The target was a thiol-disulfide isomerase/thioredoxin from Micromonosporaceae, and the binder was an antibody Fv with one heavy and one light chain, each numbered sequentially from its first residue.

Target sequence: MADSVVGEGLDRALLERLGVEPGRVTLLQFSTAFCAPCRAVRRISAEVAALLPEVRHVEVDAESHLDEVRALEIGRTPTLLILDAGGRVTRRATGVPTKPQLIAALAGLLAA

Starting binder, heavy and light chains: VH: QVQLVQSGAEVKKPGESVKVSCKASGYTFRAYLDHWVRQAPGQGLEWMGWIVHFLRLIQYNEKFKGRVTITADKSTSTAYMELSSLRSEDTAVYYCARTTIDGTYWGQGTTVTVSS VL: DIQMTQSPSSLSASVGDRVTITCKASQNIHYNLAWYQQKPGKAPKLLISSGNSLQSGVPSRFSGSGSGTDFTLTISSLQPEDFATYFCQQQEPRSSTFGQGTKVEIK

A model of the two together, with the target as the first chain:
Amino acid sequence: MADSVVGEGLDRALLERLGVEPGRVTLLQFSTAFCAPCRAVRRISAEVAALLPEVRHVEVDAESHLDEVRALEIGRTPTLLILDAGGRVTRRATGVPTKPQLIAALAGLLAA
Amino acid sequence: QVQLVQSGAEVKKPGESVKVSCKASGYTFRAYLDHWVRQAPGQGLEWMGWIVHFLRLIQYNEKFKGRVTITADKSTSTAYMELSSLRSEDTAVYYCARTTIDGTYWGQGTTVTVSS
Amino acid sequence: DIQMTQSPSSLSASVGDRVTITCKASQNIHYNLAWYQQKPGKAPKLLISSGNSLQSGVPSRFSGSGSGTDFTLTISSLQPEDFATYFCQQQEPRSSTFGQGTKVEIK
């Protein structure tokens, strides 16, 4: 977990609109249509979630959720937010992480 | 800044074992994954395995099948790779590497020479 | 095991040249490919992850492309510090393999 982590409590209603369930670590992905990097993040996130049953991947169409995009300050896609079990954003990433990078980031949350 | 410092060079005979240490200096979080990679003289890189110790998640290269063991000692921030039943073709530089969300940090390498 | 084959095994180039290195996987690895740079006597350095994601601190002249089985590393304008050996690595969940490397030498 890099020095950029700041815990952010998100509005529960916002999380519910995005399909985020409390109690699990969530990989929250914002995507648009016709986005090859978004497809890569989806695949990597799904593979990691399959390896780590405590982790859920939730993908959000940014164009259908503009209010949430603005509230979360999502400036580009793909954007991946890593949420702890309490719904706090622990990390933001743009671009496509490697599987080892993503597993490493999640390990700190799952070991807590 | 995390630095990875590996144990010194080793000379071994066939059939022996070697245990290479890799110590992280500075503060390290549990948000990392350790790799071991080797490179025979004049050759490319060969992945040996990786571990996320806190999650008991370990993957080994099938090529080494039972000869490699990767462990860690959290109290000393030290990872270990042990390779048993050494053969002359195991002569290589052995690297540890640590991946975080921000990137991968490498140790300086440990030369292991296996000769009769 | 997924085999990774790099081409060429070596090349000679001048400062300012555009350099292209390819890597082929023996089966579909989607985007699970990394590119590394290694200088003599030094550990490898990660340049590109997930096929095309440039690592922090890596100059923008480096780029990656491709998916599935065919991948390319491009250096748009070769600099003196870029003379090195380059490796690709596939990162499927249960195993990993490296290509045999491509040595980029000064012409």

Every structure, contact and ranking described here was computed by a model; none was measured in an experiment.

## Mutant 1: heavy F29W/D102S and light S50F

Three mutations were made together in the starting design, which served as the first working design. Heavy F29, in CDR-H1, had no lasting contact with the target. Heavy D102, in CDR-H3, formed a salt bridge with target R91, and light S50, in CDR-L2, hydrogen-bonded to the backbone of target V96, P97 and T98. Basically, the combination was predicted to push binding downward, and the working design was kept. The model did not place the mutant reliably, so its new contacts cannot be described. One plausible reason is that S102 has no charge to offer R91 and the side chain of F50 cannot hydrogen-bond, but the three mutations were not separated.

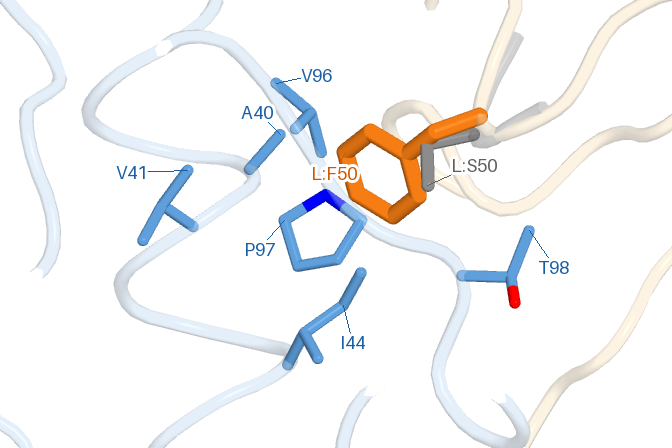
Light S50F beside target residues A40, V41, I44, V96, P97 and T98, with the old side chain in gray, the new one in orange and the target in blue. These views use one predicted model apiece and draw its polar contacts as dashes; some don't hold up in repeat predictions, and the text doesn't count them.

## Mutant 2: heavy T100S and light P93R

Heavy T100, in CDR-H3, made only slight contact with target Q101 and A104. Light P93, in CDR-L3, rested against target K99. Honestly, the double mutant looked like a wash in the predictions, and it was not carried forward. S100 kept the same slight contacts, whereas R93 lost its contact with K99, perhaps because both side chains are positively charged. Neighboring light E92 exchanged its salt bridge with K99 for one with target R43, and its backbone hydrogen-bonded to K99.

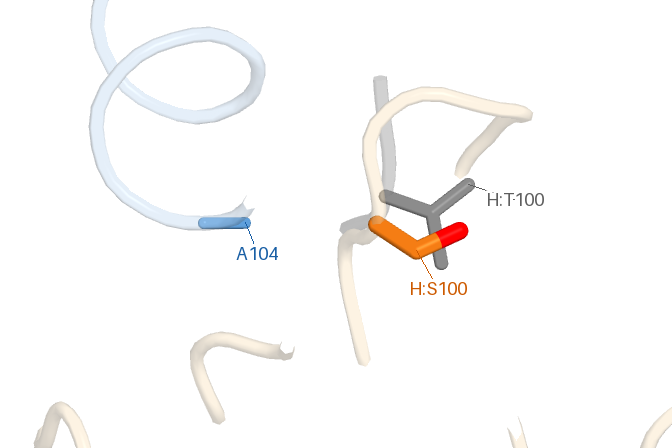
Heavy T100S beside target residue A104.

## Mutant 3: heavy R30D and light S53E

Heavy R30, in CDR-H1, lightly touched target A107, G108 and A111, and light S53, in CDR-L2, lightly touched target V96. Relative to the working design, the pair was predicted to disfavor complex formation with the target, and it was set aside. The modelled complex was too uncertain to show what D30 or E53 did. Both mutations introduced a negative charge near mostly nonpolar target residues, which may have been unfavorable, but the old contacts were too slight to settle the matter.

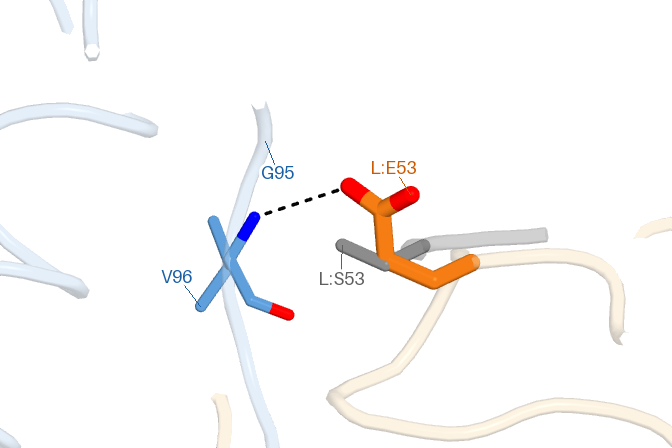
Light S53E beside target residues G95 and V96.

## Mutant 4: heavy D102G/G103M

Both mutations lay in CDR-H3. D102 held the salt bridge with target R91, and G103 made slight contact with target Q101. For this mutant, the model expected binding to fall, and the working design stood. No dependable arrangement of G102 or M103 emerged. Glycine has no side chain with which to answer the charge of R91, a likely part of the loss, although the contribution of M103 could not be told apart.

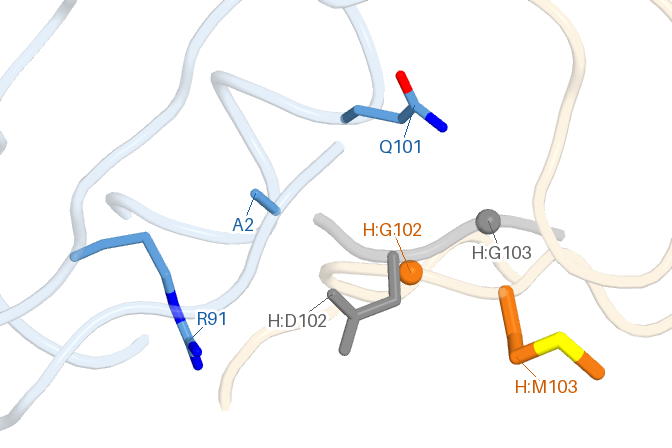
Heavy D102G and G103M beside target residues A2, R91 and Q101.

## Mutant 5: heavy F29Y and light Y31K/Q91M

Heavy F29 again had no steady partner on the target. Light Y31, in CDR-L1, lay against target A40, and light Q91, in CDR-L3, lay against target P100. With all three mutations in place, predicted affinity for the target would probably decrease, and none was adopted. The new side chains could not be located with confidence. K31 replaced an aromatic ring with a positive charge in a region that also contains target R43, so repulsion is a possible cause, though not an isolated one.

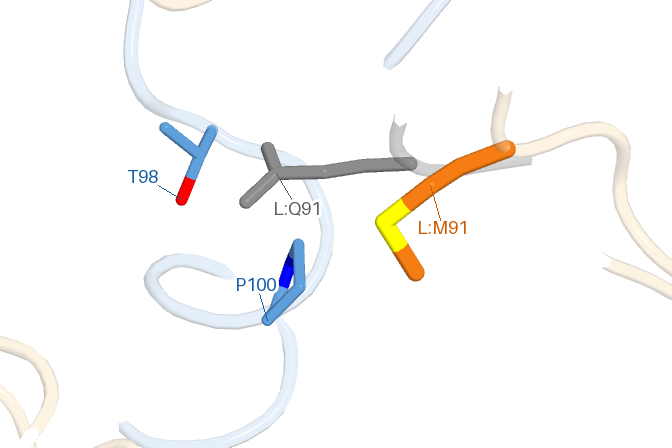
Light Q91M beside target residues T98 and P100.

## Mutant 6: heavy R30S

This single mutation replaced heavy R30, whose contacts with target A107, G108 and A111 were slight. The R30S variant looked like a worse binder than the working design in the predictions, and R30 was retained. The interface was not modelled clearly enough to show where S30 went. Serine is shorter and uncharged, but the weak contacts of R30 do not themselves explain the loss.

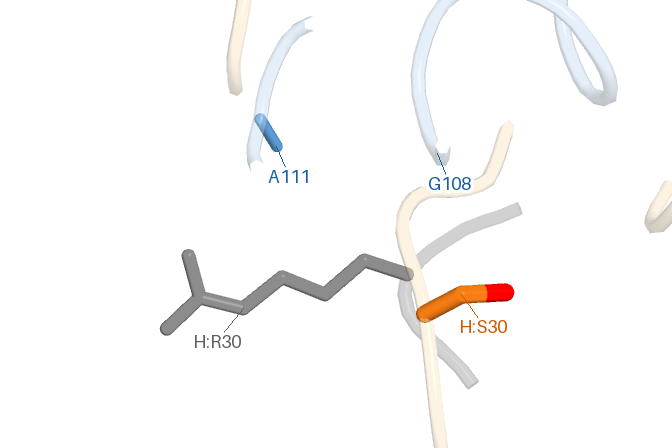
Heavy R30S beside target residues G108 and A111.

## Mutant 7: light Y31W

Light Y31, which lay against target A40 on a helix, was replaced alone. Basically, Y31W was predicted to push binding downward, and Y31 stayed. The model reached no trustworthy placement for W31. Tryptophan is also aromatic but bulkier, so the space beside A40 may have been too small for it.

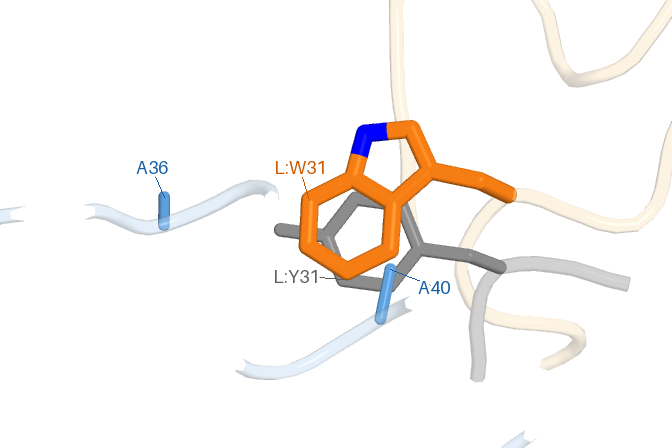
Light Y31W beside target residues A36 and A40.

## Mutant 8: heavy I101N and light Y31R

Heavy I101, in CDR-H3, lay against target R91 and A105, and its backbone hydrogen-bonded to target Q101. Light Y31 again covered A40. Honestly, the double mutant looked like a step backward in the predictions, and the working design was unchanged. Its contacts could not be read from the uncertain model. N101 put a polar side chain where a nonpolar one had been, which may have cost favorable packing, but Y31R could equally have contributed.

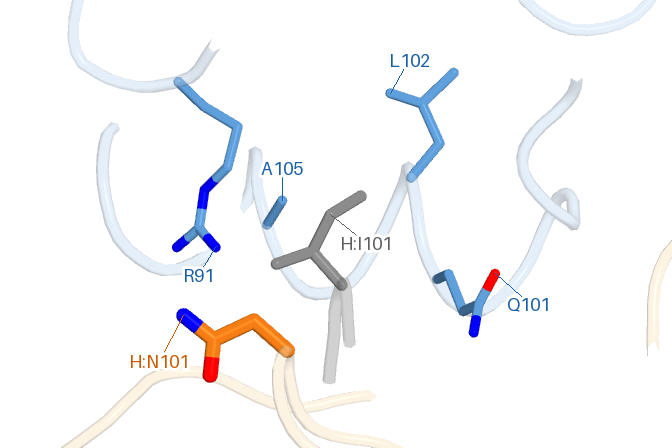
Heavy I101N beside target residues R91, Q101, L102 and A105.

## Mutant 9: heavy R30N/Y32F/L33F

All three mutations fell in CDR-H1. R30 touched target A107, G108 and A111 lightly, Y32 touched target A104 lightly, and L33 lay firmly against target P100 and I103. Relative to the working design, the triple mutant was predicted to disfavor complex formation with the target, and it was not carried forward. The model gave no reliable view of the new side chains. F33 may have been too large for the space L33 filled, but R30S alone had already been unfavorable, so the loss cannot be assigned.

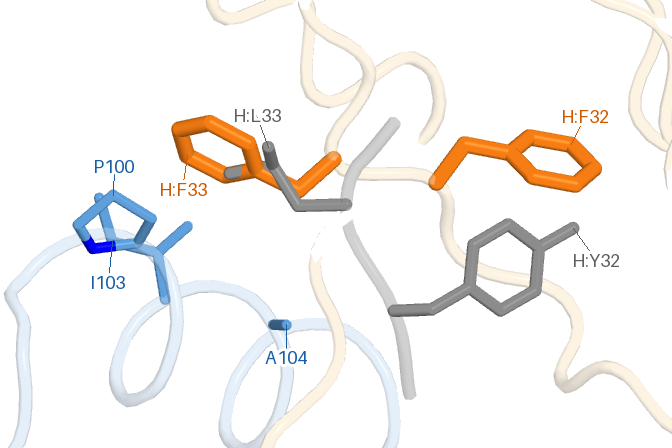
Heavy Y32F and L33F beside target residues P100, I103 and A104.

## Mutant 10: light N32E

Light N32, in CDR-L1, lay against target K99. For N32E alone, the model expected binding to hold, and the mutation was not adopted. E32 formed salt bridges with target R43 and K99 but also sat near the like charge of target E47, which may have offset the gain. Elsewhere, heavy W50 came into contact with target I103.

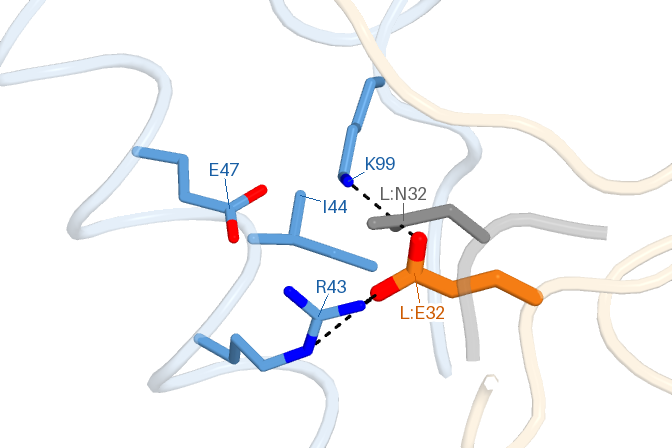
Light N32E beside target residues R43, I44, E47 and K99.

## Mutant 11: heavy Y32K and light N32S

Two residues numbered 32, one in each chain, were changed. Heavy Y32 made slight contact with target A104, and light N32 lay against target K99. With both mutations, predicted affinity for the target would probably decrease, and the working design remained in place. Neither new side chain was positioned dependably. K32 exchanged an aromatic ring for a charge beside a small nonpolar residue, a possible source of the loss, while S32 was shorter than asparagine; the two effects were not separated.

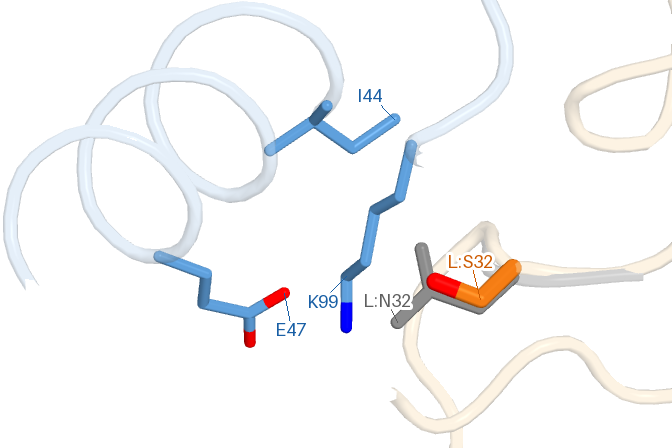
Light N32S, laid onto the earlier design's pose, beside target residues I44, E47 and K99.

## Mutant 12: heavy I101F

Heavy I101 was replaced alone, at the site where it met target R91 and A105 and its backbone hydrogen-bonded to Q101. The I101F variant looked like a far better binder than the working design in the predictions, and it became the new working design. F101 kept the backbone hydrogen bond and the contacts with R91 and A105, and added contacts with target I82 and Q101. The larger nonpolar ring probably filled this part of the surface more completely.

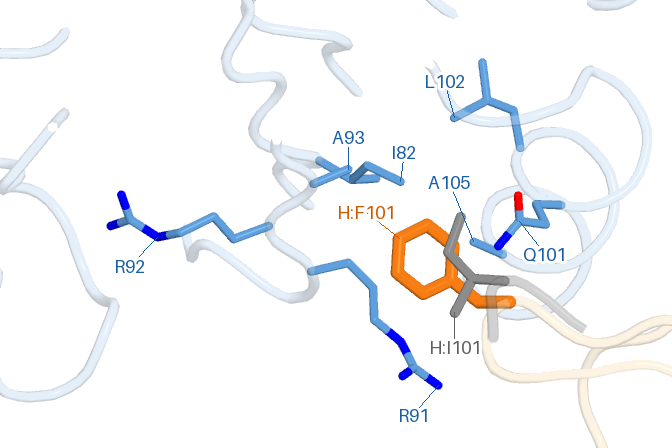
Heavy I101F beside target residues I82, R91, R92, A93, Q101, L102 and A105.

## Mutant 13: heavy F101Y

The newly introduced F101 was then changed to tyrosine, which differs from it only by a hydroxyl group. Basically, F101Y was predicted to push binding sharply downward, and F101 was retained. Y101 kept the backbone hydrogen bond to Q101 and the contacts with R91, Q101 and A105, and it gained target A93 and P97, but it lost I82. Light Q91 also regained contact with P100. The added polar group probably suited these largely nonpolar surroundings poorly, since the number of neighbors does not explain so large a loss.

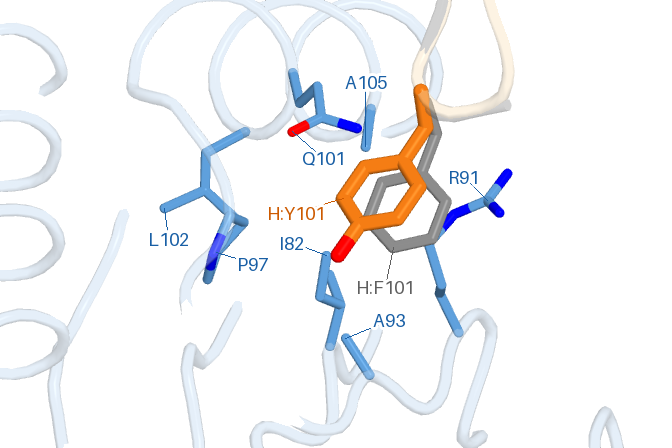
Heavy F101Y beside target residues I82, R91, A93, P97, Q101, L102 and A105.

## Mutant 14: heavy A31S and light N32D

In the working design, heavy A31, in CDR-H1, lightly touched target A104 and G108, and light N32 now made only slight contact with target I44. Honestly, the double mutant looked like an improvement in the predictions, and both mutations were carried forward. The side chain of S31 hydrogen-bonded to the backbone of A104, A105 and G108, and D32 formed salt bridges with R43 and K99. These new polar and charged contacts probably helped, though their shares are unknown. Heavy F54, heavy F101 and light P93 gained contacts with A107, A93 and I103 respectively, while heavy H35 lost P100 and light H30 lost its hydrogen bond to R43.

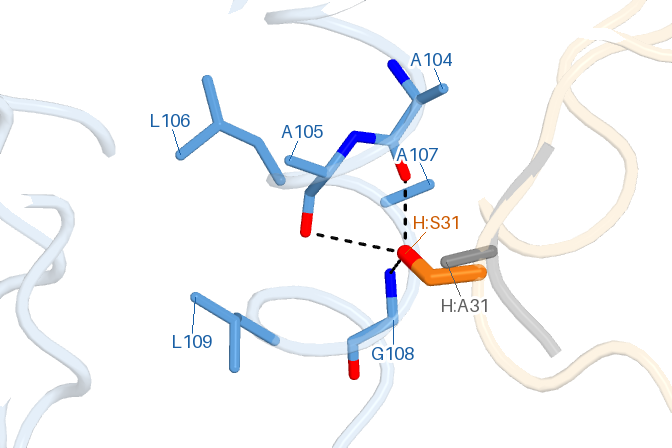
Heavy A31S beside target residues A104, A105, L106, A107, G108 and L109.

## Mutant 15: heavy F54A and light P93I/R94Y

Heavy F54, in CDR-H2, lay against target A107, G108 and A111. In CDR-L3, light P93 met target K99 and I103, and light R94 met target L51. Relative to the working design, the triple mutant was predicted to favor complex formation with the target, and all three mutations were adopted. A54 made only slight contact with A107 and A111, I93 met E47 and K99, and Y94 stayed against L51. Heavy H35 regained P100, and light S50 again lay against V96. An aromatic ring may suit L51 better than a charged side chain, but the contacts do not show which mutation mattered.

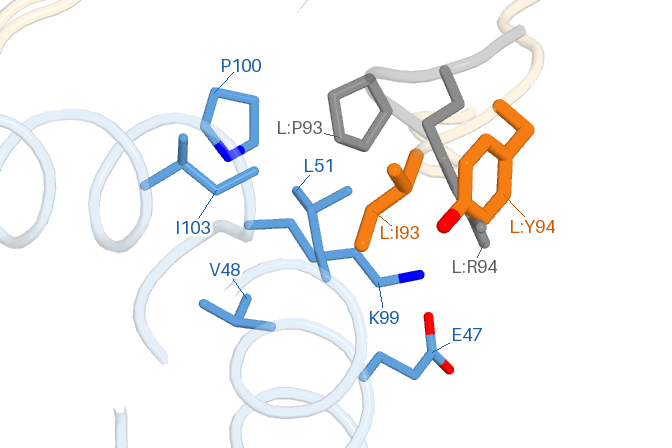
Light P93I and R94Y beside target residues E47, V48, L51, K99, P100 and I103.

## Mutant 16: light Y31E/Q91L

Light Y31 still covered target A40, and light Q91 lightly touched target T98, K99 and P100. For this pair, the model expected binding to hold, and the working design was kept. E31 stayed against A40 and formed a salt bridge with R43, while L91 retained only slight contact with K99. Heavy T99 gained contact with Q101. Because D32 already paired with R43, a second negative charge may have added little.

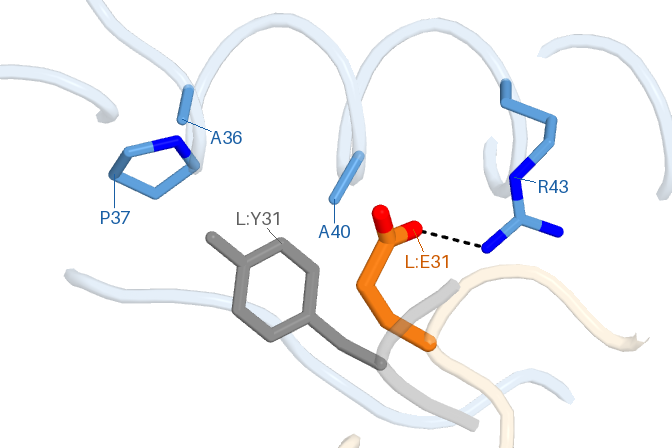
Light Y31E beside target residues A36, P37, A40 and R43.

## Mutant 17: heavy T99V and light Q91L

Heavy T99, in CDR-H3, lay against target P100, and light Q91 had the same slight contacts as before. With both mutations, predicted affinity for the target would probably stay put, and neither was carried forward. V99 still lay against P100, L91 settled against T98, and heavy H35 lost its contact with P100. Valine and threonine are similar in size, which may explain why so little changed.

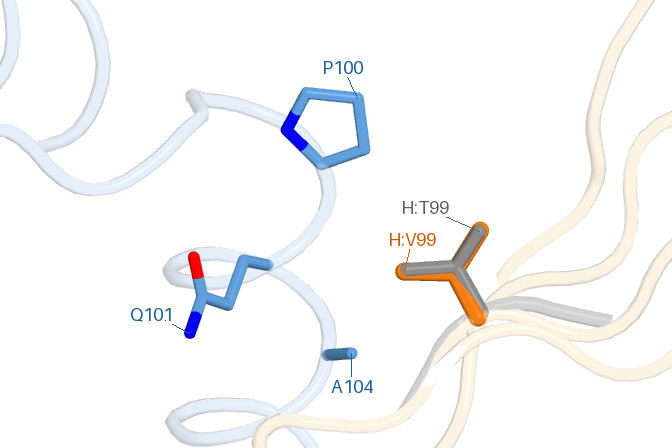
Heavy T99V beside target residues P100, Q101 and A104.

## The best design and what the target favored

The best design overall was the one reached with mutant 15. It carried heavy A31S, F54A and I101F and light N32D, P93I and R94Y, and was predicted to bind far better than the starting design.

Final binder, heavy and light chains: VH: QVQLVQSGAEVKKPGESVKVSCKASGYTFRSYLDHWVRQAPGQGLEWMGWIVHALRLIQYNEKFKGRVTITADKSTSTAYMELSSLRSEDTAVYYCARTTFDGTYWGQGTTVTVSS VL: DIQMTQSPSSLSASVGDRVTITCKASQNIHYDLAWYQQKPGKAPKLLISSGNSLQSGVPSRFSGSGSGTDFTLTISSLQPEDFATYFCQQQEIYSSTFGQGTKVEIK

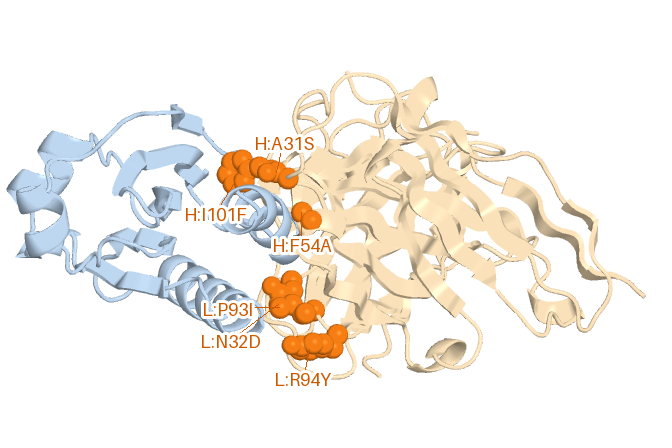
The whole final complex, with the target in pale blue, the binder in pale orange and the side chains that differ from the start shown as orange spheres.

The predictions favored a large, purely nonpolar aromatic side chain at heavy 101, facing target I82, R91, Q101 and A105. This was the clearest lesson: phenylalanine far outranked isoleucine, and tyrosine forfeited the advantage. Asparagine also fared poorly there, though alongside another mutation.

Next to it, the predictions favored keeping the negative charge of heavy D102 opposite R91; both mutants without it ranked worse, but each carried other changes. Heavy L33 was best left as a medium-sized nonpolar residue against P100 and I103, on the evidence of one combined mutant. Heavy R30 was best retained, since serine alone was unfavorable, although its contacts do not say why. A small hydrogen-bonding residue at heavy 31 looked promising, but was tested only with light N32D.

On the light chain, position 32 suited a negative charge facing R43 and K99. Aspartate was part of an improvement, while glutamate, tested alone in the starting design, made no difference. At light 31, tyrosine was the safe choice: tryptophan alone ranked worse, lysine and arginine appeared only in poorer combinations, and glutamate was tolerated alongside Q91L. Light S50 was best kept small and able to hydrogen-bond near V96. Isoleucine at light 93 and tyrosine at light 94 belonged to a favorable combination, so their separate values remain open.

Above all, the predictions advised against polar groups at heavy 101 and, more tentatively, against added positive charge near R43 and K99.